# Mutating a nanobody against a HigA family antidote protein

The target is an addiction module antidote protein of the HigA family, from an unclassified Stenotrophomonas; the sequence used may cover just one domain.

Target sequence: MSNVTSLLPVRPGTFLVEKYMVPMGISIDELATDLRVSPALVADIIAGRKGVSAETAMRLGRYFRTTYQFWFQMQLDYDMHDARIKYADSVDRIEPMEGRKVPPSADVLRFRR

The binder is a nanobody of 123 residues.

Starting design: QVQLQESGGGLVQAGGSLRLTCALSERISDRSTLGWFRQPPGKEREFVASLLLIIDKAHYTDSVKGRFTISRDNAENTLYLQMNSLKTEDTAVYYCAAGGLVSVPRPEKYDYWGQGTQVTVSS

Here is the predicted structure of the unmutated complex.
């Protein structure tokens, strides 16, 4: 499925092009028509200028007969990898919380009456 | 429309190197695919390498992997094919081509072609 030889998640746009569009001969215009979206959106996703939204993931999953979550999970995996590269040092400076309790919600207690 | 012109071909001994150049007459969309094909003597045109611009990925036929490198200079509107460790079976007319997003290695999916440059590899 994904190329994990480099231990890097695959961008959804790269996966879409290499595993579906190119082997199946599907152009950007044809995909946009069939997904009922603009060609610009398809091109932006493929180029990595935009991520796959949950809505776009549903459209891709419907069209290619994957689960709706398949494309969105791939986007999540990529975003988390990218974020780790960019922000690990600053995030590591946050001390994990200890010993605090979450108080019960006042709204929930009212509804139980 | 875009016009393509190859150069850099010639006669070279086996084991040698050549760098082919393809000049494009205008800037090309990042939705494009640029490719190199070759036609050996008495054979049909065959796929060599492609560069899918929108994902910035190169693809190669198995017989040239590790020996040939496709690359592009956006500022000069130029596509290159660096050919190293040349073999006699690499003798062919080499063509550059441009098209939209296409399935590698389908020559019928490329809309624009150069006129070709001869590469001859002698033993």

The site is largely helical. It includes the target's hydrophobic Val17, Met21, Val22, Ile28, Ala43, Ile46 and Ala47, along with the charged Glu18 and, in a loop, Arg49. Numbering runs sequentially along each chain and follows no antibody scheme. All structures and binding outcomes here are computed from models of the complex, not measured.

## Trial 1: Leu101 to Met

Binder Leu101, in CDR3, rests against the target's Met21 and Ile28. With Met in its place, predicted affinity falls, and the mutation is dropped. The complex cannot be modelled reliably. Met is also hydrophobic, but its flexible, unbranched chain may fill this spot less well.

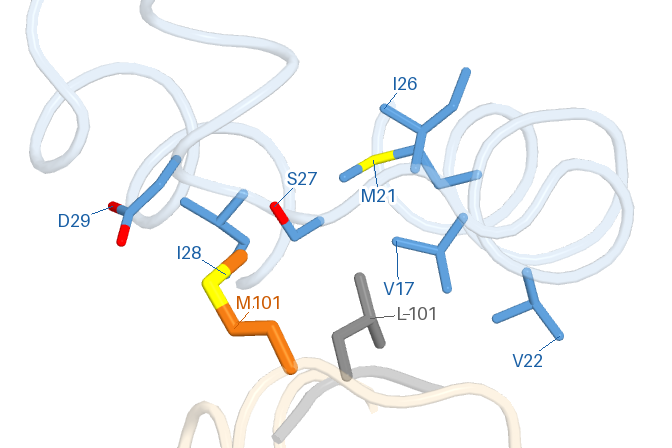
Leu101 to Met, overlaid on the earlier pose near target Met21 and Ile28, with the old side chain gray, the new one orange and target residues blue. Each close-up shows one of several predicted models, with close polar atoms joined by dashes; the text goes by what most predictions agree on, which may be fewer bonds.

## Trial 2: Leu52 to Arg and Ile54 to Asp

In the binder's CDR2, Leu52 grazes target Val17 and Val22, while Ile54 lies against Ala43, Ile46 and Ala47. The charged pair comes out behind in the prediction and is discarded. No dependable binding mode emerges. Burying charge against nonpolar surface is probably costly, though either mutation could be responsible.

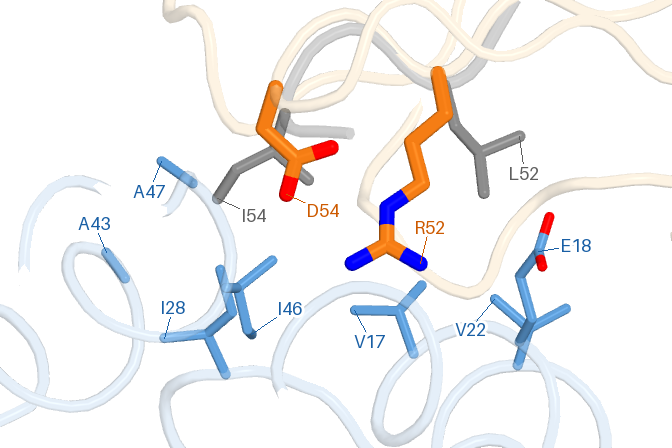
Leu52 to Arg and Ile54 to Asp, overlaid on the earlier pose near target Val17, Val22, Ala43 and Ile46.

## Trial 3: Arg31 to Leu

Binder Arg31, in CDR1, leans on target Ile28. Leu is predicted to be damaging, so Arg stays. The variant's placement is uncertain. Although Leu seems a natural partner for Ile28, it may lack the reach or the polar tip that suits Arg here.

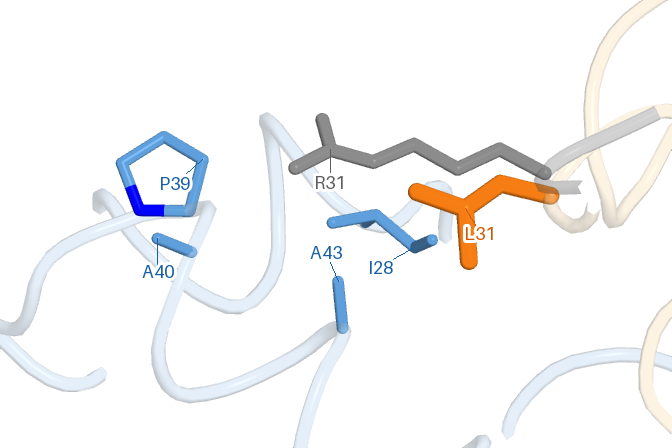
Arg31 to Leu, beside target Ile28, Pro39, Ala40 and Ala43.

## Trial 4: Ser103 to Thr and Arg106 to Thr

In CDR3, binder Ser103 has no consistent target contact, and Arg106 hydrogen-bonds to the backbone of target Pro23. Predicted affinity decreases with the two threonines, and neither is kept. The model finds no convincing arrangement. Thr may be too short to replace that bond, or the added branching may disturb the loop.

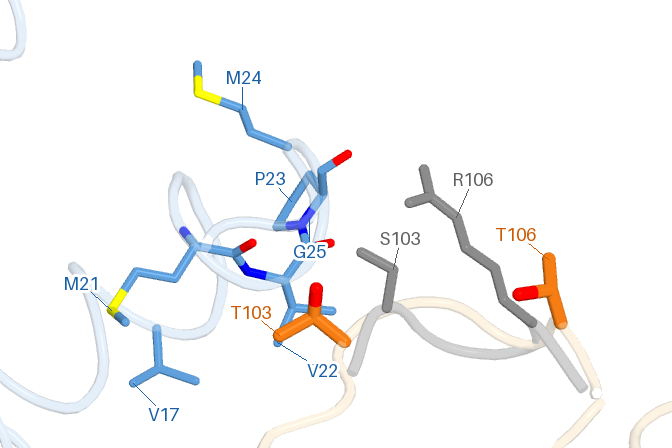
Ser103 to Thr and Arg106 to Thr, overlaid on the earlier pose near target Val22, Pro23 and Gly25.

## Trial 5: Ile55 to Phe

Binder Ile55, in CDR2, nestles against target Val17, Glu18 and Ile46. Phe lowers predicted affinity and is set aside. Its contacts cannot be read with confidence, but a rigid ring is plausibly too bulky for this space.

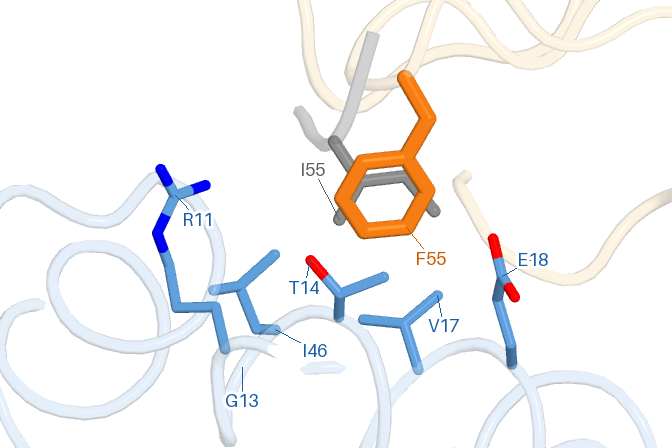
Ile55 to Phe, beside target Val17, Glu18 and Ile46.

## Trial 6: Asp30 to Glu

Binder Asp30, in CDR1, forms a salt bridge with target Arg49. With Glu, predicted affinity rises, and this variant becomes the best design so far. The salt bridge persists with the same partner. The extra methylene may let the carboxylate meet Arg49 with less strain.

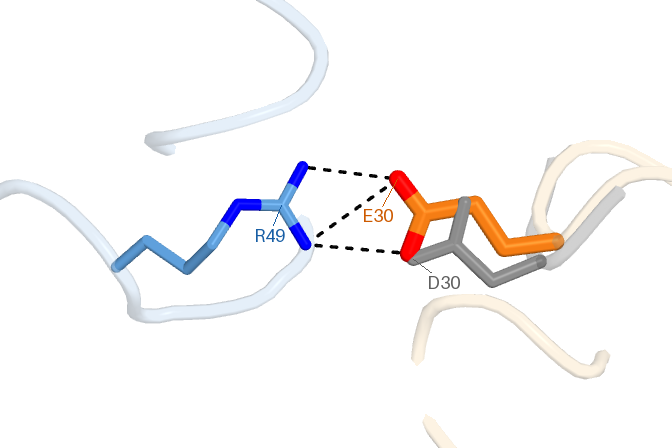
Asp30 to Glu, beside target Arg49.

## Trial 7: Arg31 to Tyr

In the design now carrying Glu30, binder Arg31 still contacts target Ile28. Predicted affinity falls sharply with Tyr, which is rejected. No trustworthy complex results. A stiff ring may be unable to follow the path of Arg's flexible chain.

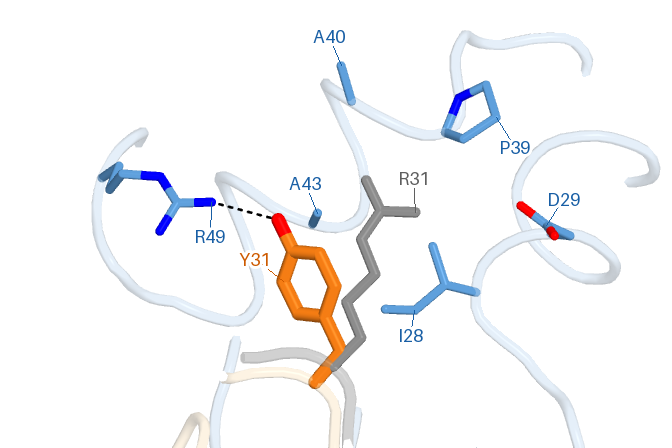
Arg31 to Tyr, beside target Ile28, Asp29, Pro39 and Ala43.

## Trial 8: Arg31 to Phe and Arg106 to Met

Binder Arg31 lies against target Ile28, while Arg106 now only brushes Val22 and Gly25. This pair comes out far behind in the prediction and is dropped. The binder's position is unresolved. The result resembles that of Tyr31, but a contribution from Met106 cannot be excluded.

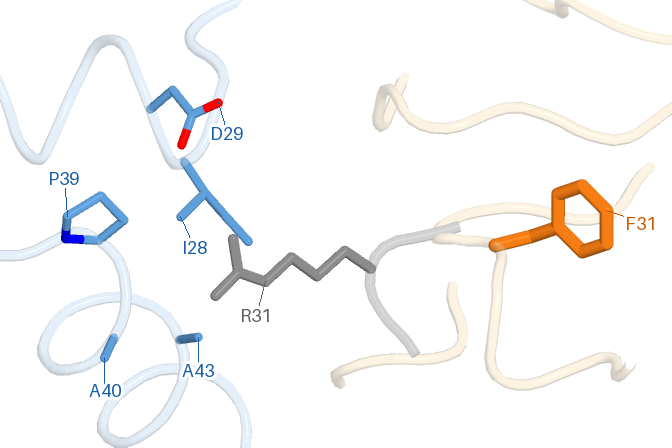
Arg31 to Phe, overlaid on the earlier pose near target Ile28, Pro39 and Ala43.

## Trial 9: Arg31 to Gly and Leu52 to Val

Both mutations shorten binder residues: Arg31, against target Ile28, and Leu52, lightly touching Val17 and Val22. Predicted affinity decreases, so both are abandoned. Gly31 only skims Ile28, and Val52 keeps a faint contact with Val17 alone. Thinner packing is the likely cost, though its division between the positions is unknown.

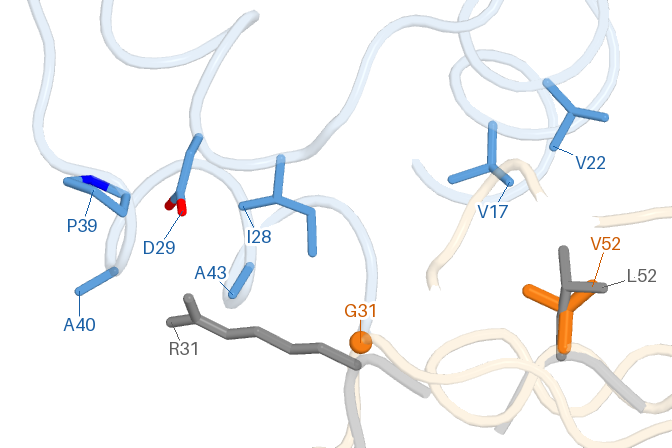
Arg31 to Gly and Leu52 to Val, beside target Ile28, Val17 and Val22.

## Trial 10: Leu101 to Gly

This mutation removes the binder side chain that meets target Met21 and Ile28. It is predicted to be damaging, and Leu remains. Gly101 makes no lasting contact, and the interface shifts. Binder His59 gains target Val22 and binder Val102 gains Met21, but Ile55 loses Glu18 and Val102 loses Gly25. The new contacts apparently cannot replace the leucine's packing.

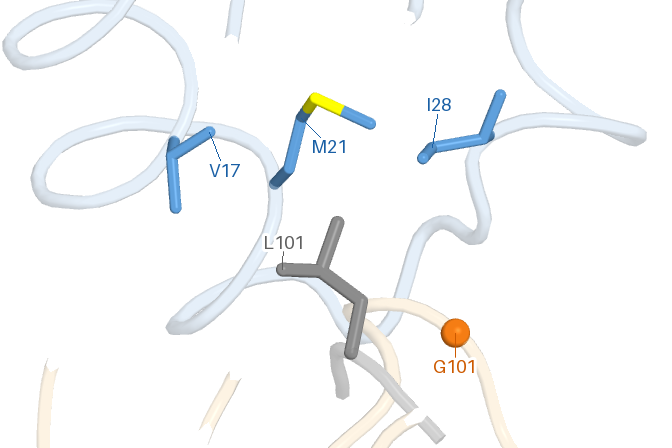
Leu101 to Gly, beside target Val17, Met21 and Ile28.

## Trial 11: Ile55 to Val

Val is one carbon smaller than binder Ile55, which touches target Val17, Glu18 and Ile46. Predicted affinity falls, and Ile is retained. Val55 reaches only Val17, suggesting that it is too short to span the patch.

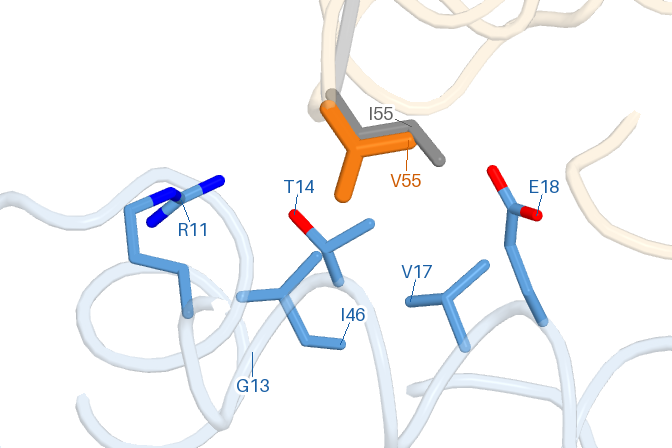
Ile55 to Val, beside target Val17, Glu18 and Ile46.

## Trial 12: Glu30 to Ile and Arg31 to Phe

Binder Glu30 pairs with target Arg49, and Arg31 rests on Ile28. Making both hydrophobic is predicted to be severely damaging, and the variant is discarded. It yields no reliable model. Ile cannot form a salt bridge and a ring at 31 has already fared poorly, so both may contribute.

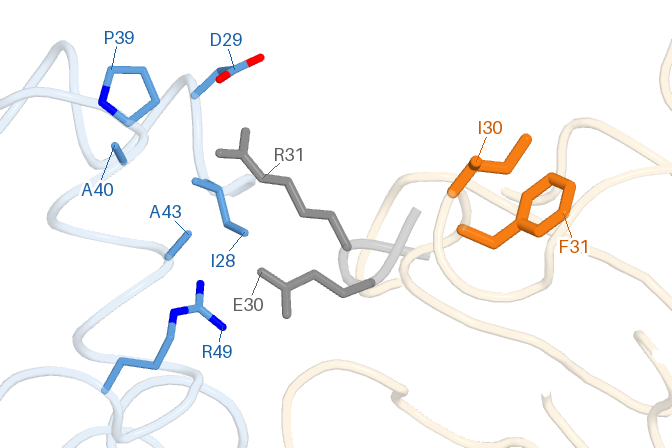
Glu30 to Ile and Arg31 to Phe, overlaid on the earlier pose near target Arg49 and Ile28.

## Trial 13: Ile55 to Phe, with Glu30 present

Phe again replaces binder Ile55 beside target Val17, Glu18 and Ile46, now in the Glu30 design. Predicted affinity decreases steeply, and Ile stays. The pose is again uncertain, consistent with a ring fitting poorly in either background.

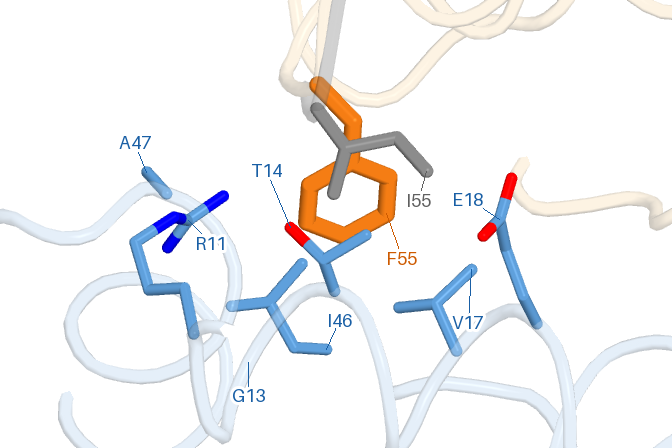
Ile55 to Phe, overlaid on the earlier pose near target Thr14, Val17, Glu18 and Ile46.

## Trial 14: Val102 to Ile

Binder Val102, in CDR3, sits against the target's loop residues Gly25 and Ile26. Ile is predicted to be tolerated, with essentially no change, and is not adopted. It keeps the Gly25 contact but not that with Ile26, so the extra carbon seems to add nothing useful.

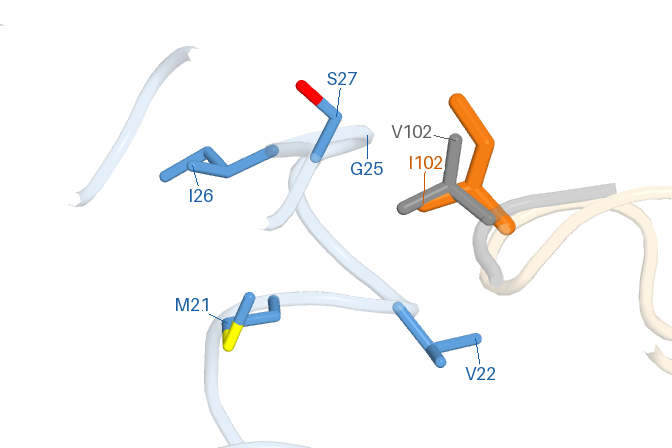
Val102 to Ile, beside target Met21, Gly25 and Ile26.

## Trial 15: Ile55 to His

A polar ring replaces binder Ile55 at its contact with target Val17, Glu18 and Ile46. The variant comes out behind in the prediction and is not kept. His55 touches Thr14 and Val17 and hydrogen-bonds to Glu18, but loses Ile46. The new bond probably fails to repay the lost hydrophobic packing.

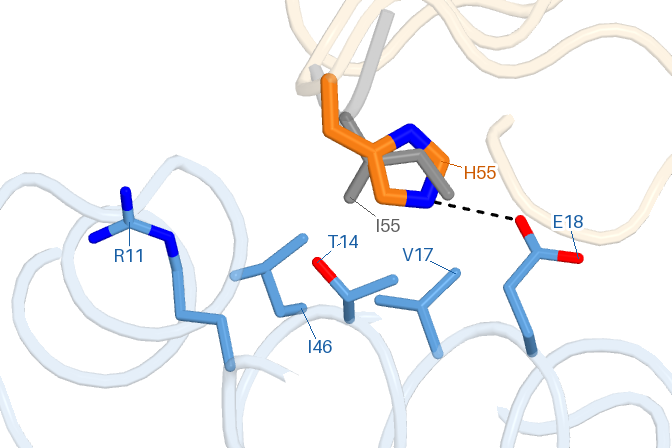
Ile55 to His, beside target Thr14, Val17, Glu18 and Ile46.

## Trial 16: Ile54 to Leu and Ile55 to Leu

Binder Ile54 covers target Ala43, Ile46 and Ala47, and Ile55 covers Val17, Glu18 and Ile46. Predicted affinity increases with the two leucines, making this the best design so far. Leu54 holds Ala43 and Ile46 but releases Ala47, while Leu55 keeps Val17 and Ile46 and trades Glu18 for Thr14. Binder Val102 also gains target Met21 and Val22. Moving the branch point outward at constant size may seat the binder better, although neither mutation is tested alone.

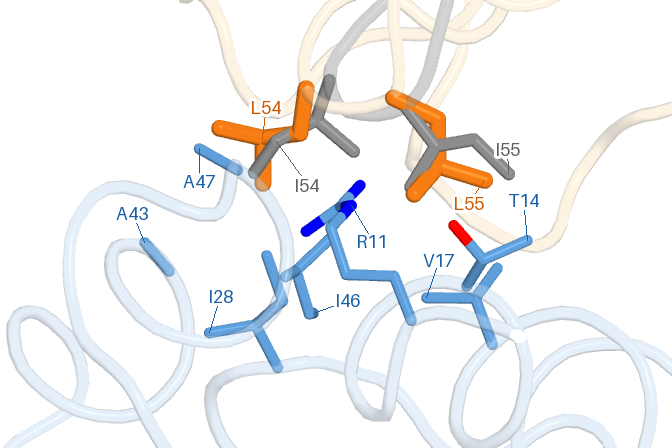
Ile54 to Leu and Ile55 to Leu, beside target Thr14, Val17, Ala43 and Ile46.

## Trial 17: Leu55 to Ser and Arg106 to Asp

Binder Leu55 contacts target Thr14, Val17 and Ile46, while Arg106 by now has no stable partner. Predicted affinity falls heavily, and the pair is rejected. The complex is poorly defined. Small, polar Ser would presumably leave the hydrophobic patch uncovered, but the charge reversal at 106 may also matter.

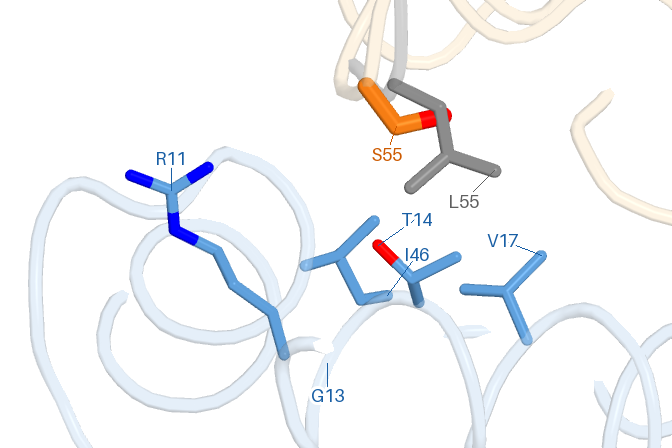
Leu55 to Ser, beside target Thr14, Val17 and Ile46.

## Trial 18: Leu52 to Ile

Binder Leu52 now makes only glancing contact with target Val17. Ile is predicted to be advantageous and is carried forward. It lightly touches both Val17 and Val22, while binder Val104 loses its contact with Val22. These small shifts do not clearly explain the gain.

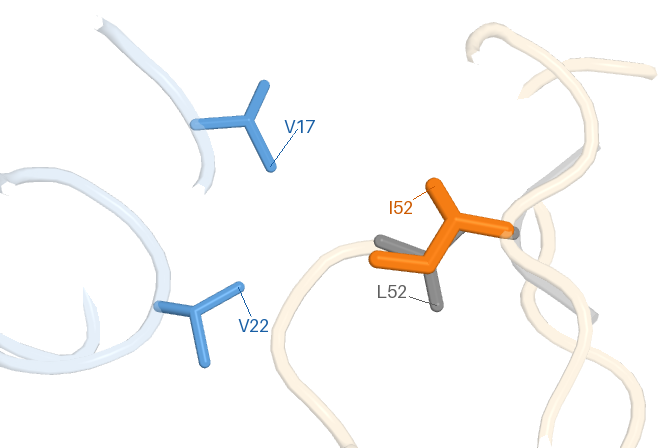
Leu52 to Ile, beside target Val17 and Val22.

## The final design

The best design overall combines Asp30 to Glu, Leu52 to Ile, Ile54 to Leu and Ile55 to Leu. It comes out far ahead of the starting design in the prediction, with a confidently modelled interface.

Final sequence: QVQLQESGGGLVQAGGSLRLTCALSERISERSTLGWFRQPPGKEREFVASLILLLDKAHYTDSVKGRFTISRDNAENTLYLQMNSLKTEDTAVYYCAAGGLVSVPRPEKYDYWGQGTQVTVSS

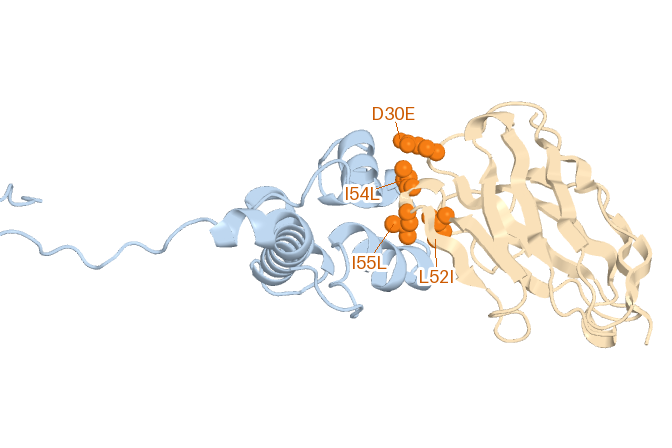
The whole final complex, with the target pale blue, the binder pale orange and the side chains that differ from the start as orange spheres.

## What the target wants from a binder

The predictions favor medium-sized aliphatic side chains over the target's hydrophobic surface. Binder Leu54 covers Ala43 and Ile46, and Leu55 covers Thr14, Val17 and Ile46. In CDR3, Leu101 meets Met21 and Ile28, and Val102 meets Met21, Val22 and Gly25, with Ile an acceptable alternative at 102. At the lightly engaged position 52, Ile is preferred to Leu.

Around this core, the models favor an acid at binder position 30 for target Arg49, Glu more than Asp, and Arg31 against Ile28. Binder Lys57 forms a salt bridge with target Glu18 and His59 hydrogen-bonds to it, though neither is tested by mutation.

The predictions argue against Phe, His or the shorter Val at 55, Met or Gly at 101, and Leu or an aromatic ring at 31. Charges at 52 and 54, Ser at 55 and replacements of Arg106 also fare poorly, but are tried only in combinations. Here the predicted gains all come from conservative mutations that keep a side chain's chemistry while adjusting its reach or branching.